The target is sporulation protein YqfC from Clostridium, possibly a single domain of it.

Target sequence: MDGKLNRTREAVADTLGIPLEVALDIPKIIIDGNYQIVIENHKGLIVFDENMVVVNSKVGSITLKGRDFKVLFIGGNTLTIGGILESVGYGSNEN

Starting nanobody (VHH), numbered sequentially along the chain: QVQLAETGGGLVQPGGARTLSCAASESISGLSAMGWYRQAPGKPRELVAEIYSDGETLYGDSLKGRFTISRDNAANTVNLQMNNLAPEDTALYYCNAFLLRGGAWRLYWGQGTQVTVSS

In silico complex, binder last:
Amino acid sequence: MDGKLNRTREAVADTLGIPLEVALDIPKIIIDGNYQIVIENHKGLIVFDENMVVVNSKVGSITLKGRDFKVLFIGGNTLTIGGILESVGYGSNEN
Amino acid sequence: QVQLAETGGGLVQPGGARTLSCAASESISGLSAMGWYRQAPGKPRELVAEIYSDGETLYGDSLKGRFTISRDNAANTVNLQMNNLAPEDTALYYCNAFLLRGGAWRLYWGQGTQVTVSS
């Protein structure tokens, strides 16, 4: 399993001309409907409550907003969250 | 409810070692995750180390294998062994715990313990 994910990131890195270490270290968010979210390659969990989840990442903070958030899995650098997702945002931008 | 108390901070010389301890007010057996974060002035809080209930660990990117997290169930603590300390390790070190309480997952933070590395 892990080898196949790494090969996909390697292929994307070659195609886009980005360093492999960057491609392997950036976060990936997988969203199924609005009821399950997987965050891979996060750099620490900062906030978790029923309405908001904040993790750090190589590209800044990632904020999930919603309702009834609960953990389905946490381990390594992967976090799987159930609940009702309303929005996903990156970091505090000046935008 | 759950209270976390950090100890072990202080002044240390470059190249030195120090162990931080985090004592929890409730048993940590069967807990999902406990860890250490740090914050230097003017910088965001960053992960240092996390240990999960299955014994798996996660370390921050900049530590170069100098730090080791461990759980001591007899002492009800999670410990951070820091070796070969450098000035860039100077920070306020926070313990946290991510626990299932009352049917909900809760993230608890300690108040922090200062580690200062200076010659």

Every structure and binding outcome here comes from computation, and none from experiment.

Candidate 1 changes the binder at two sites, Y52Q in CDR2 and W105Y in CDR3. Y52 lies against target I74, G75 and G76 and hydrogen-bonds to the G76 backbone, while W105 covers target F48 and V71 and hydrogen-bonds to the V71 backbone. Following these changes, the complex is predicted to be less stable. The variant has no reliable placement on the target. Both replacements offer less nonpolar surface, a plausible cost, but their effects cannot be separated.

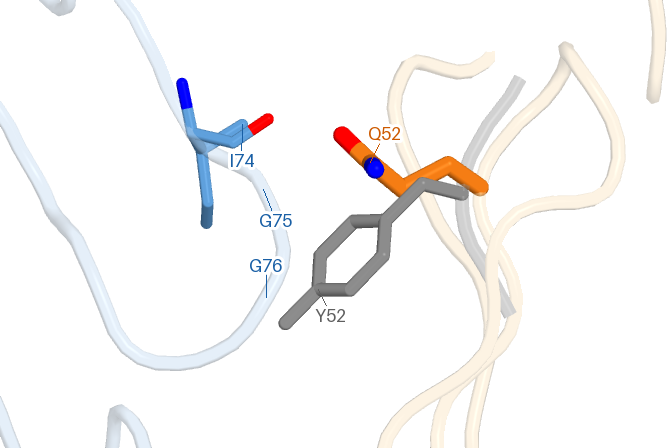
Y52Q overlaid on the starting pose beside target I74, G75 and G76, with the old side chain gray, the new one orange and target residues blue. These views use one predicted model apiece and draw its polar contacts as dashes; some don't hold up in repeat predictions, and the text doesn't count them.

Candidate 2 combines S32D, E56D and L107F. S32 in CDR1 has no lasting contact, E56 in CDR2 touches target G76 and hydrogen-bonds to its backbone, and L107 in CDR3 rests on target I46 and V47. If these changes are engineered into the binder, the target is expected to find it a looser partner. The binding geometry becomes uncertain. A shorter reach at 56 or extra bulk at 107 could be responsible, as could the new charge at 32.

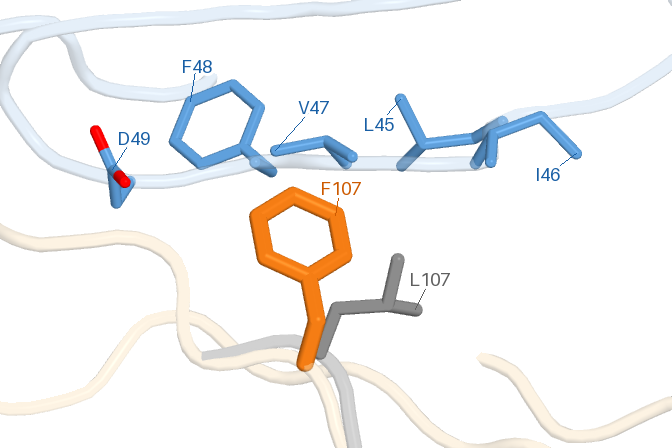
L107F overlaid on the starting pose, with target L45 through D49.

Candidate 3 carries F98V alone. F98, in CDR3, sits against a hydrophobic patch formed by target L45, F48, V71 and I74. Versus the current lead, still the starting design, F98V is predicted to bind worse. No dependable pose emerges. Valine is nonpolar but short and branched close to the backbone, so it probably cannot reach across the patch.

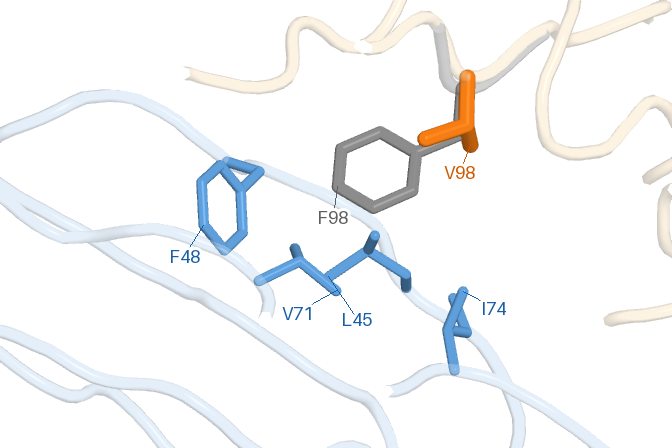
F98V overlaid on the starting pose, among target L45, F48, V71 and I74.

Candidate 4 makes L58D, F98M and W105Y. L58 in CDR2 leans on target N77, while F98 and W105 share target F48 and V71. This variant is annotated as affinity-lowering in the prediction. Its contacts cannot be assigned with confidence. Altering both large side chains over the hydrophobic patch may loosen the fit, though the added charge at 58 could also contribute.

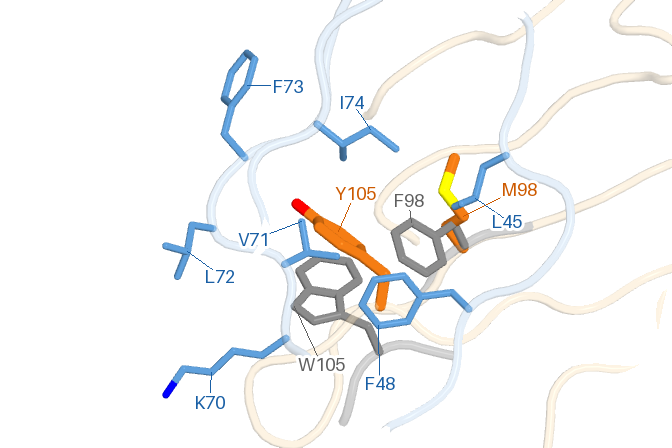
W105Y and F98M overlaid on the starting pose, with target L45, F48 and K70 through I74.

Candidate 5 pairs L58N with N96V. L58 contacts target N77, and N96 in CDR3 only grazes target L45. Following these changes, the modelled complex is less stable. The binder does not settle into a trustworthy position, and the modest contacts of the old residues do little to explain why. Neither change can be blamed individually.

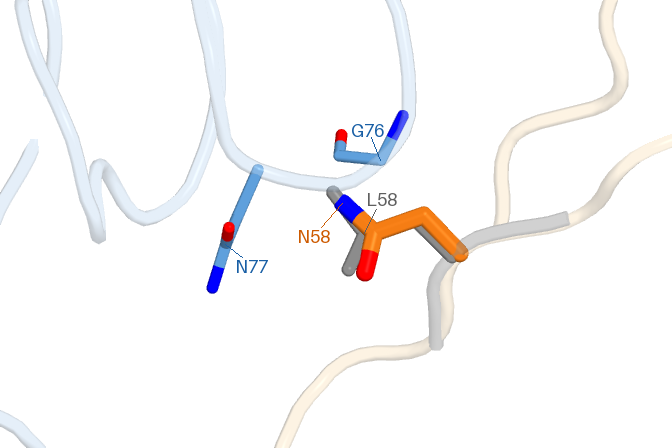
L58N overlaid on the starting pose, near target G76 and N77.

Candidate 6 tests W105K, replacing the indole that covers target F48 and V71 and hydrogen-bonds to the V71 backbone. If W105K is engineered into the binder, the target is predicted to find it a looser partner. The pose is left unresolved. A thin, flexible, charged side chain is probably a poor substitute for a broad ring on this nonpolar surface.

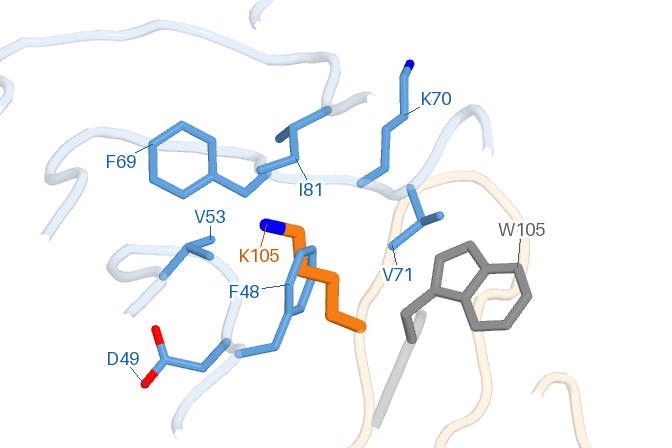
W105K overlaid on the starting pose, with nearby target residues including F48, K70 and V71.

Candidate 7 introduces F98K where the phenyl ring meets target L45, F48, V71 and I74. Versus the current lead, F98K is computed to bind worse. There is no convincing docked arrangement. Lysine has enough length, but its charge would likely lose contact with water among these hydrophobic residues and find no acidic partner in return.

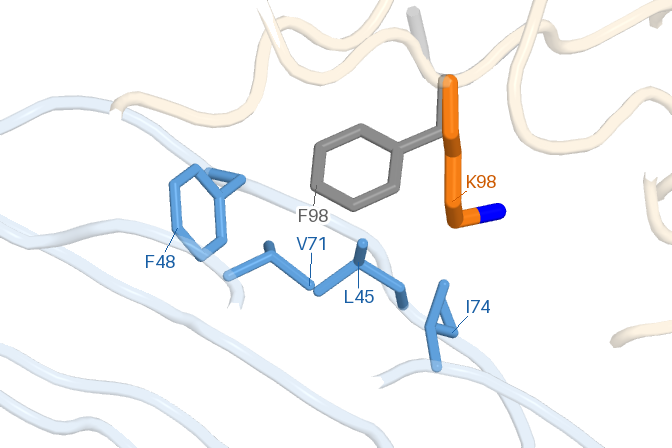
F98K overlaid on the starting pose, facing target L45, F48, V71 and I74.

Candidate 8 takes L107F by itself. The leucine lies along I46 and V47 in a target strand. Variant L107F is annotated as affinity-lowering by the calculation. Its placement is uncertain. Since both residues are hydrophobic, shape is the likelier problem: a rigid ring may not fit this close to the strand. This change alone could account for the outcome of candidate 2.

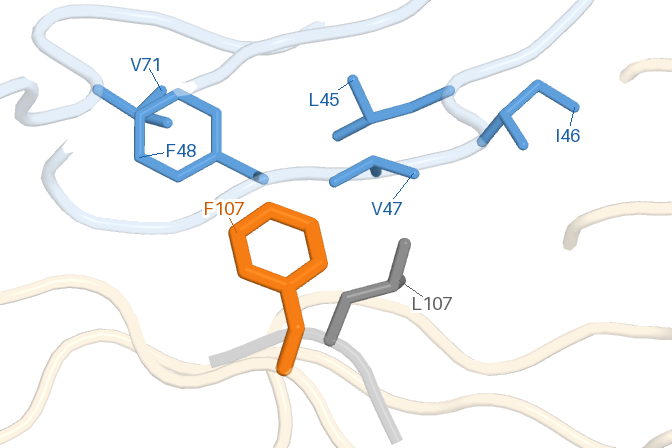
L107F with target L45, I46, V47, F48 and V71.

Candidate 9 brings together S32I, Y52D and F98I. S32 makes no persistent contact, Y52 covers target I74 through G76, and F98 occupies the hydrophobic patch. Following these changes, the complex is expected to be less stable. No pose is well supported. Aspartate removes the ring at 52, and isoleucine shares valine's branching near the backbone at 98, but neither explanation is tested separately.

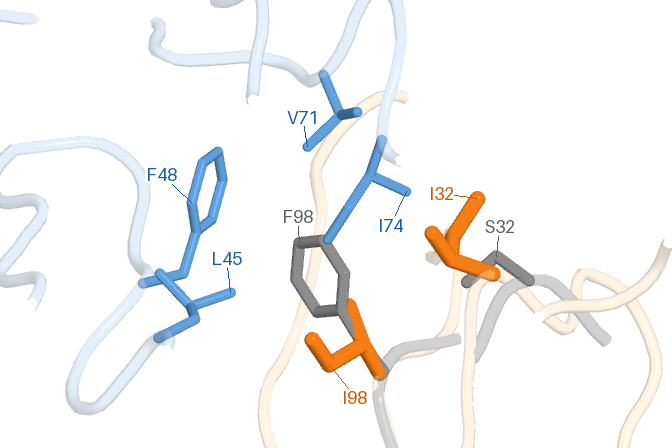
F98I and S32I overlaid on the starting pose, with target L45, F48, V71 and I74.

Candidate 10 contains Y52R, A104E and W105Y. Y52 and W105 each supply ring contacts and a hydrogen bond to the target backbone, whereas A104 in CDR3 has no regular partner. With these changes engineered in, the target is predicted to find the binder a looser partner. The new contacts cannot be trusted. Every candidate with W105Y has fared worse, which suggests that tryptophan matters, although other changes always accompany it.

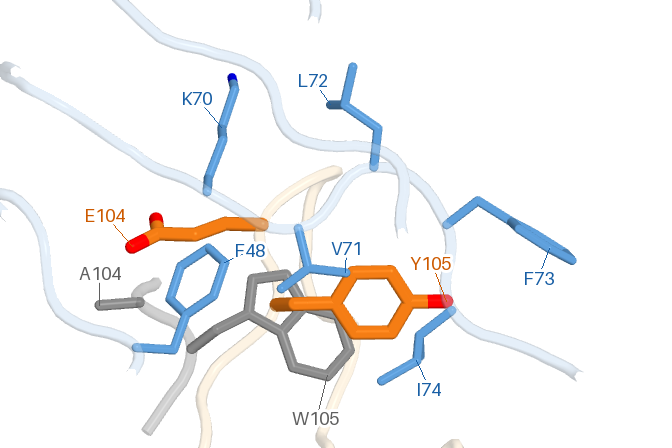
W105Y and A104E with target F48 and K70 through I74.

Candidate 11 makes E56I, replacing the glutamate that touches target G76 and hydrogen-bonds to its backbone. Versus the current lead, E56I is predicted to bind about equally well. Isoleucine keeps no consistent contact with the target, so the glutamate's interaction appears dispensable. The change is not carried forward.

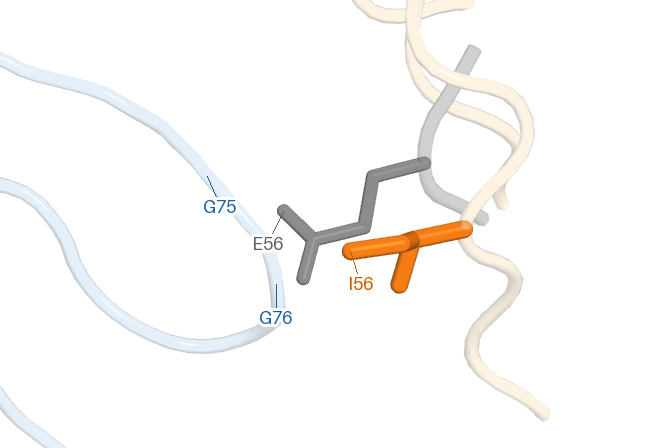
E56I near target G75 and G76.

Candidate 12 couples F98G with L107P. F98 contacts target L45, F48, V71 and I74, and L107 contacts target I46 and V47. The prediction annotates this variant as affinity-lowering. It yields no credible pose. Glycine leaves the hydrophobic patch without a side chain, while proline restricts the backbone and removes its NH, and either could disrupt the fit of CDR3.

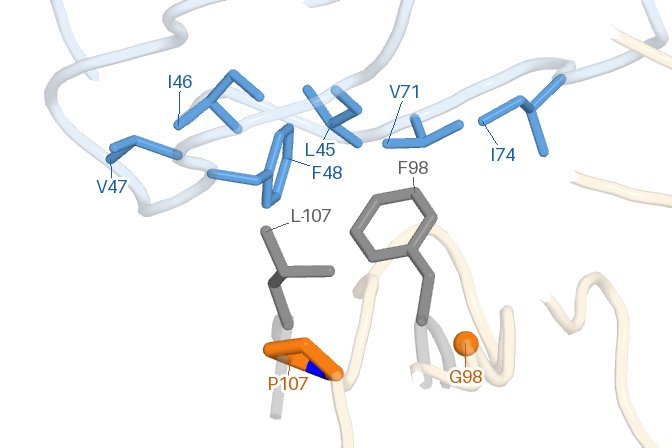
F98G and L107P with target L45 through F48, V71 and I74.

Candidate 13 reverses a charge with E56R, at the glutamate that hydrogen-bonds to target G76. Following E56R, the complex is predicted to be about equally stable. Arginine only brushes target I74, G75 and G76, and framework W109 of the binder gains a hydrogen bond to the target I46 backbone. With acidic, nonpolar and basic residues performing alike, position 56 seems peripheral. The starting design remains the lead.

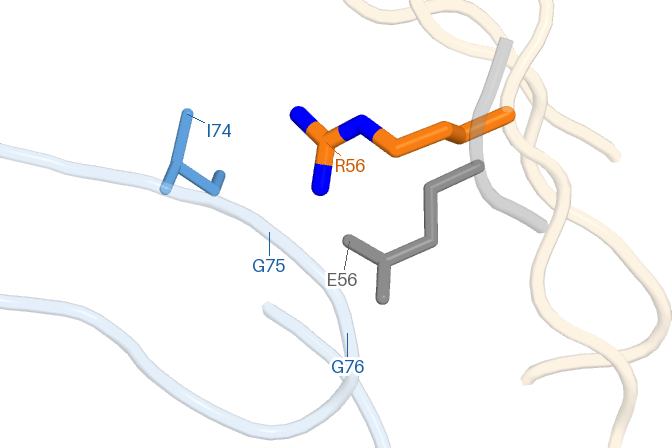
E56R beside target I74, G75 and G76.

Candidate 14 makes D54N in CDR2, where the aspartate has no sustained contact with the target. If D54N is engineered into the binder, the target is expected to find it a tighter partner. Asparagine makes no lasting contact either, so the contacts do not explain the gain. Removing a negative charge might act indirectly on the loop or on overall electrostatics. This candidate becomes the current lead.

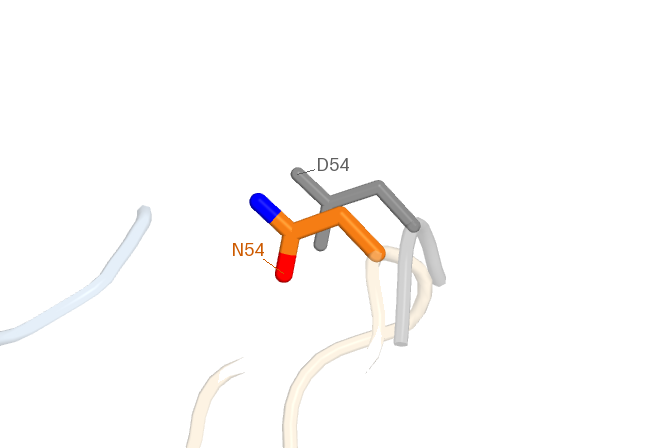
D54N, with no target residue close enough to be drawn.

Candidate 15 adds M34T, L58N and A104K to that lead. M34 in CDR1 has no stable contact, L58 rests against target N77, and A104 lightly touches target E50. Versus the current lead, the combination is predicted to bind better. K104 forms a salt bridge with target E50. N58 contacts target G76 and N77 and hydrogen-bonds to the target H42 backbone, while T34 stays out of contact.

Both new polar interactions plausibly suit these target loops, but neither is isolated. L58N also appears in candidate 5, so that loss may reflect N96V or the different background. All three changes are carried forward.

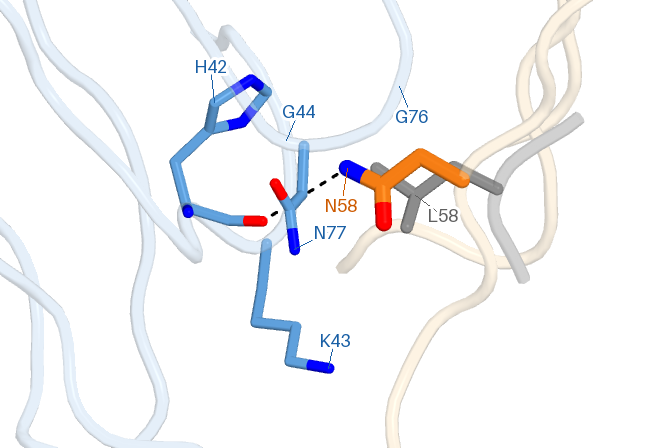
L58N with target H42, K43, G44, G76 and N77.

Candidate 16 applies L31F and F98L. L31 in CDR1 has no steady partner on the target, and F98 sits on target L45, F48, V71 and I74. This variant is annotated as strongly affinity-enhancing in the prediction. L98 keeps the same partners, and F31 makes no lasting contact. Binder A33 now reaches target I74, and binder L107 gains a backbone-to-backbone hydrogen bond with target F48. Binder N58 switches its hydrogen bond from target H42 to the G76 backbone and leaves N77, while binder E56 no longer rests on G76.

Leucine branches farther out than valine or isoleucine and is smaller than phenylalanine, so it may fill the patch while letting the binder sit closer. An indirect contribution from F31 cannot be excluded. Both changes enter the current lead.

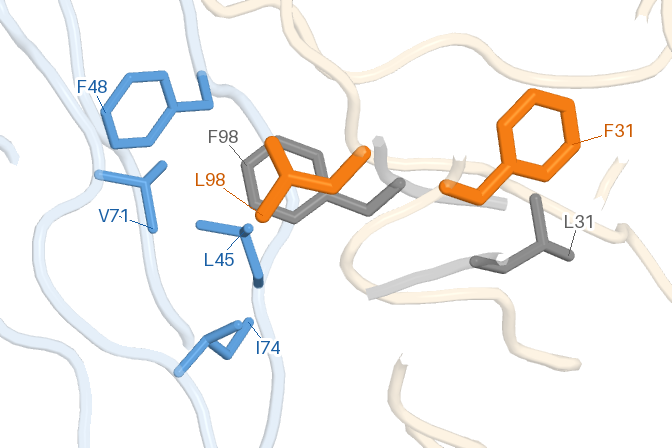
F98L and L31F with target L45, F48, V71 and I74.

Candidate 17 makes R106D in CDR3, where the arginine has only glancing contact with target F48 and D49. Following R106D, the modelled complex is less stable. Aspartate touches the same residues just as lightly. Binder A33 loses target I74, and binder E56 regains G76. Repulsion from target D49 is a reasonable explanation, as the change puts a negative charge near another. R106 is retained.

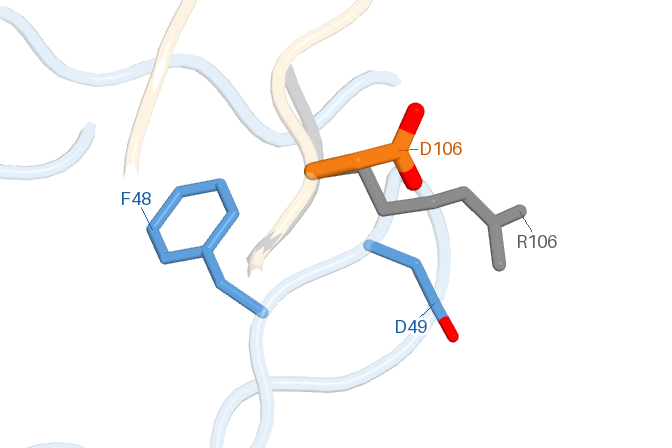
R106D beside target F48 and D49.

Candidate 18 combines N58G and L98P. N58 touches target G76 and hydrogen-bonds to its backbone, and L98 fills the patch of target L45, F48, V71 and I74. With these changes engineered in, the target is predicted to find the binder a far looser partner. No reliable pose remains. Proline probably covers the patch poorly and may distort CDR3, while glycine removes the amide side chain at 58. Their shares of the loss are unknown, and neither is kept.

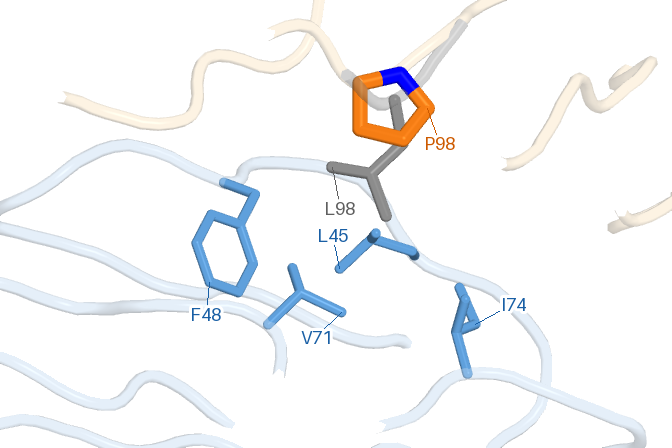
L98P overlaid on the current lead's pose, with target L45, F48, V71 and I74.

The best design overall is candidate 16, which carries L31F, M34T, D54N, L58N, F98L and A104K. It is predicted to bind far better than the starting design, with a confidently modelled interface.

Final sequence: QVQLAETGGGLVQPGGARTLSCAASESISGFSATGWYRQAPGKPRELVAEIYSNGETNYGDSLKGRFTISRDNAANTVNLQMNNLAPEDTALYYCNALLLRGGKWRLYWGQGTQVTVSS

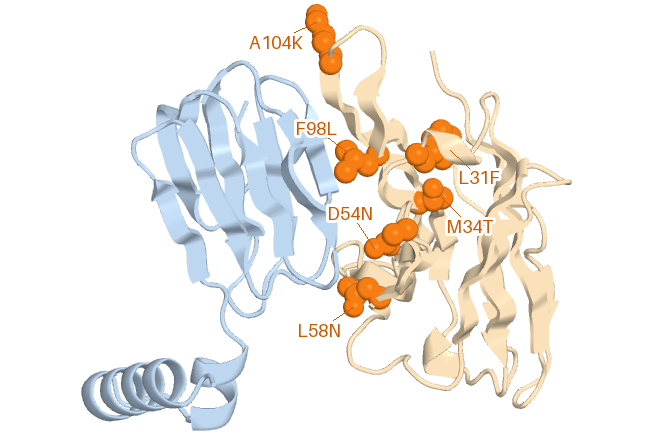
The whole final complex, with the target pale blue, the binder pale orange and side chains that differ from the start as orange spheres.

The predictions favor a binder that covers the hydrophobic patch of target L45, F48, V71 and I74 with well-fitted nonpolar side chains. That means leucine at binder 98, as tested alongside F31, and tryptophan at 105. Leucine at 107 lies along target L45 through F48 and pairs with the F48 backbone, while Y52 and A33 cover target I74. The binder's framework, untested here, supplies further contacts: Y37, R45 and W109 hydrogen-bond to target L45, N56 and I46, respectively, and D61 forms a salt bridge with target K43.

Around the patch, the predictions favor polar partners. Binder N58 and the Y52 hydroxyl suit the target G76 backbone, K104 complements target E50, and arginine is preferred to aspartate at 106, near target D49. Position 56 tolerates varied chemistry, and N54 helps without a direct contact. The changes to avoid are lysine at 98 or 105, valine at 98, phenylalanine at 107 and aspartate at 106. Glycine or proline at 98, proline at 107 and replacements of Y52 also look unfavorable, though they appear only in combinations.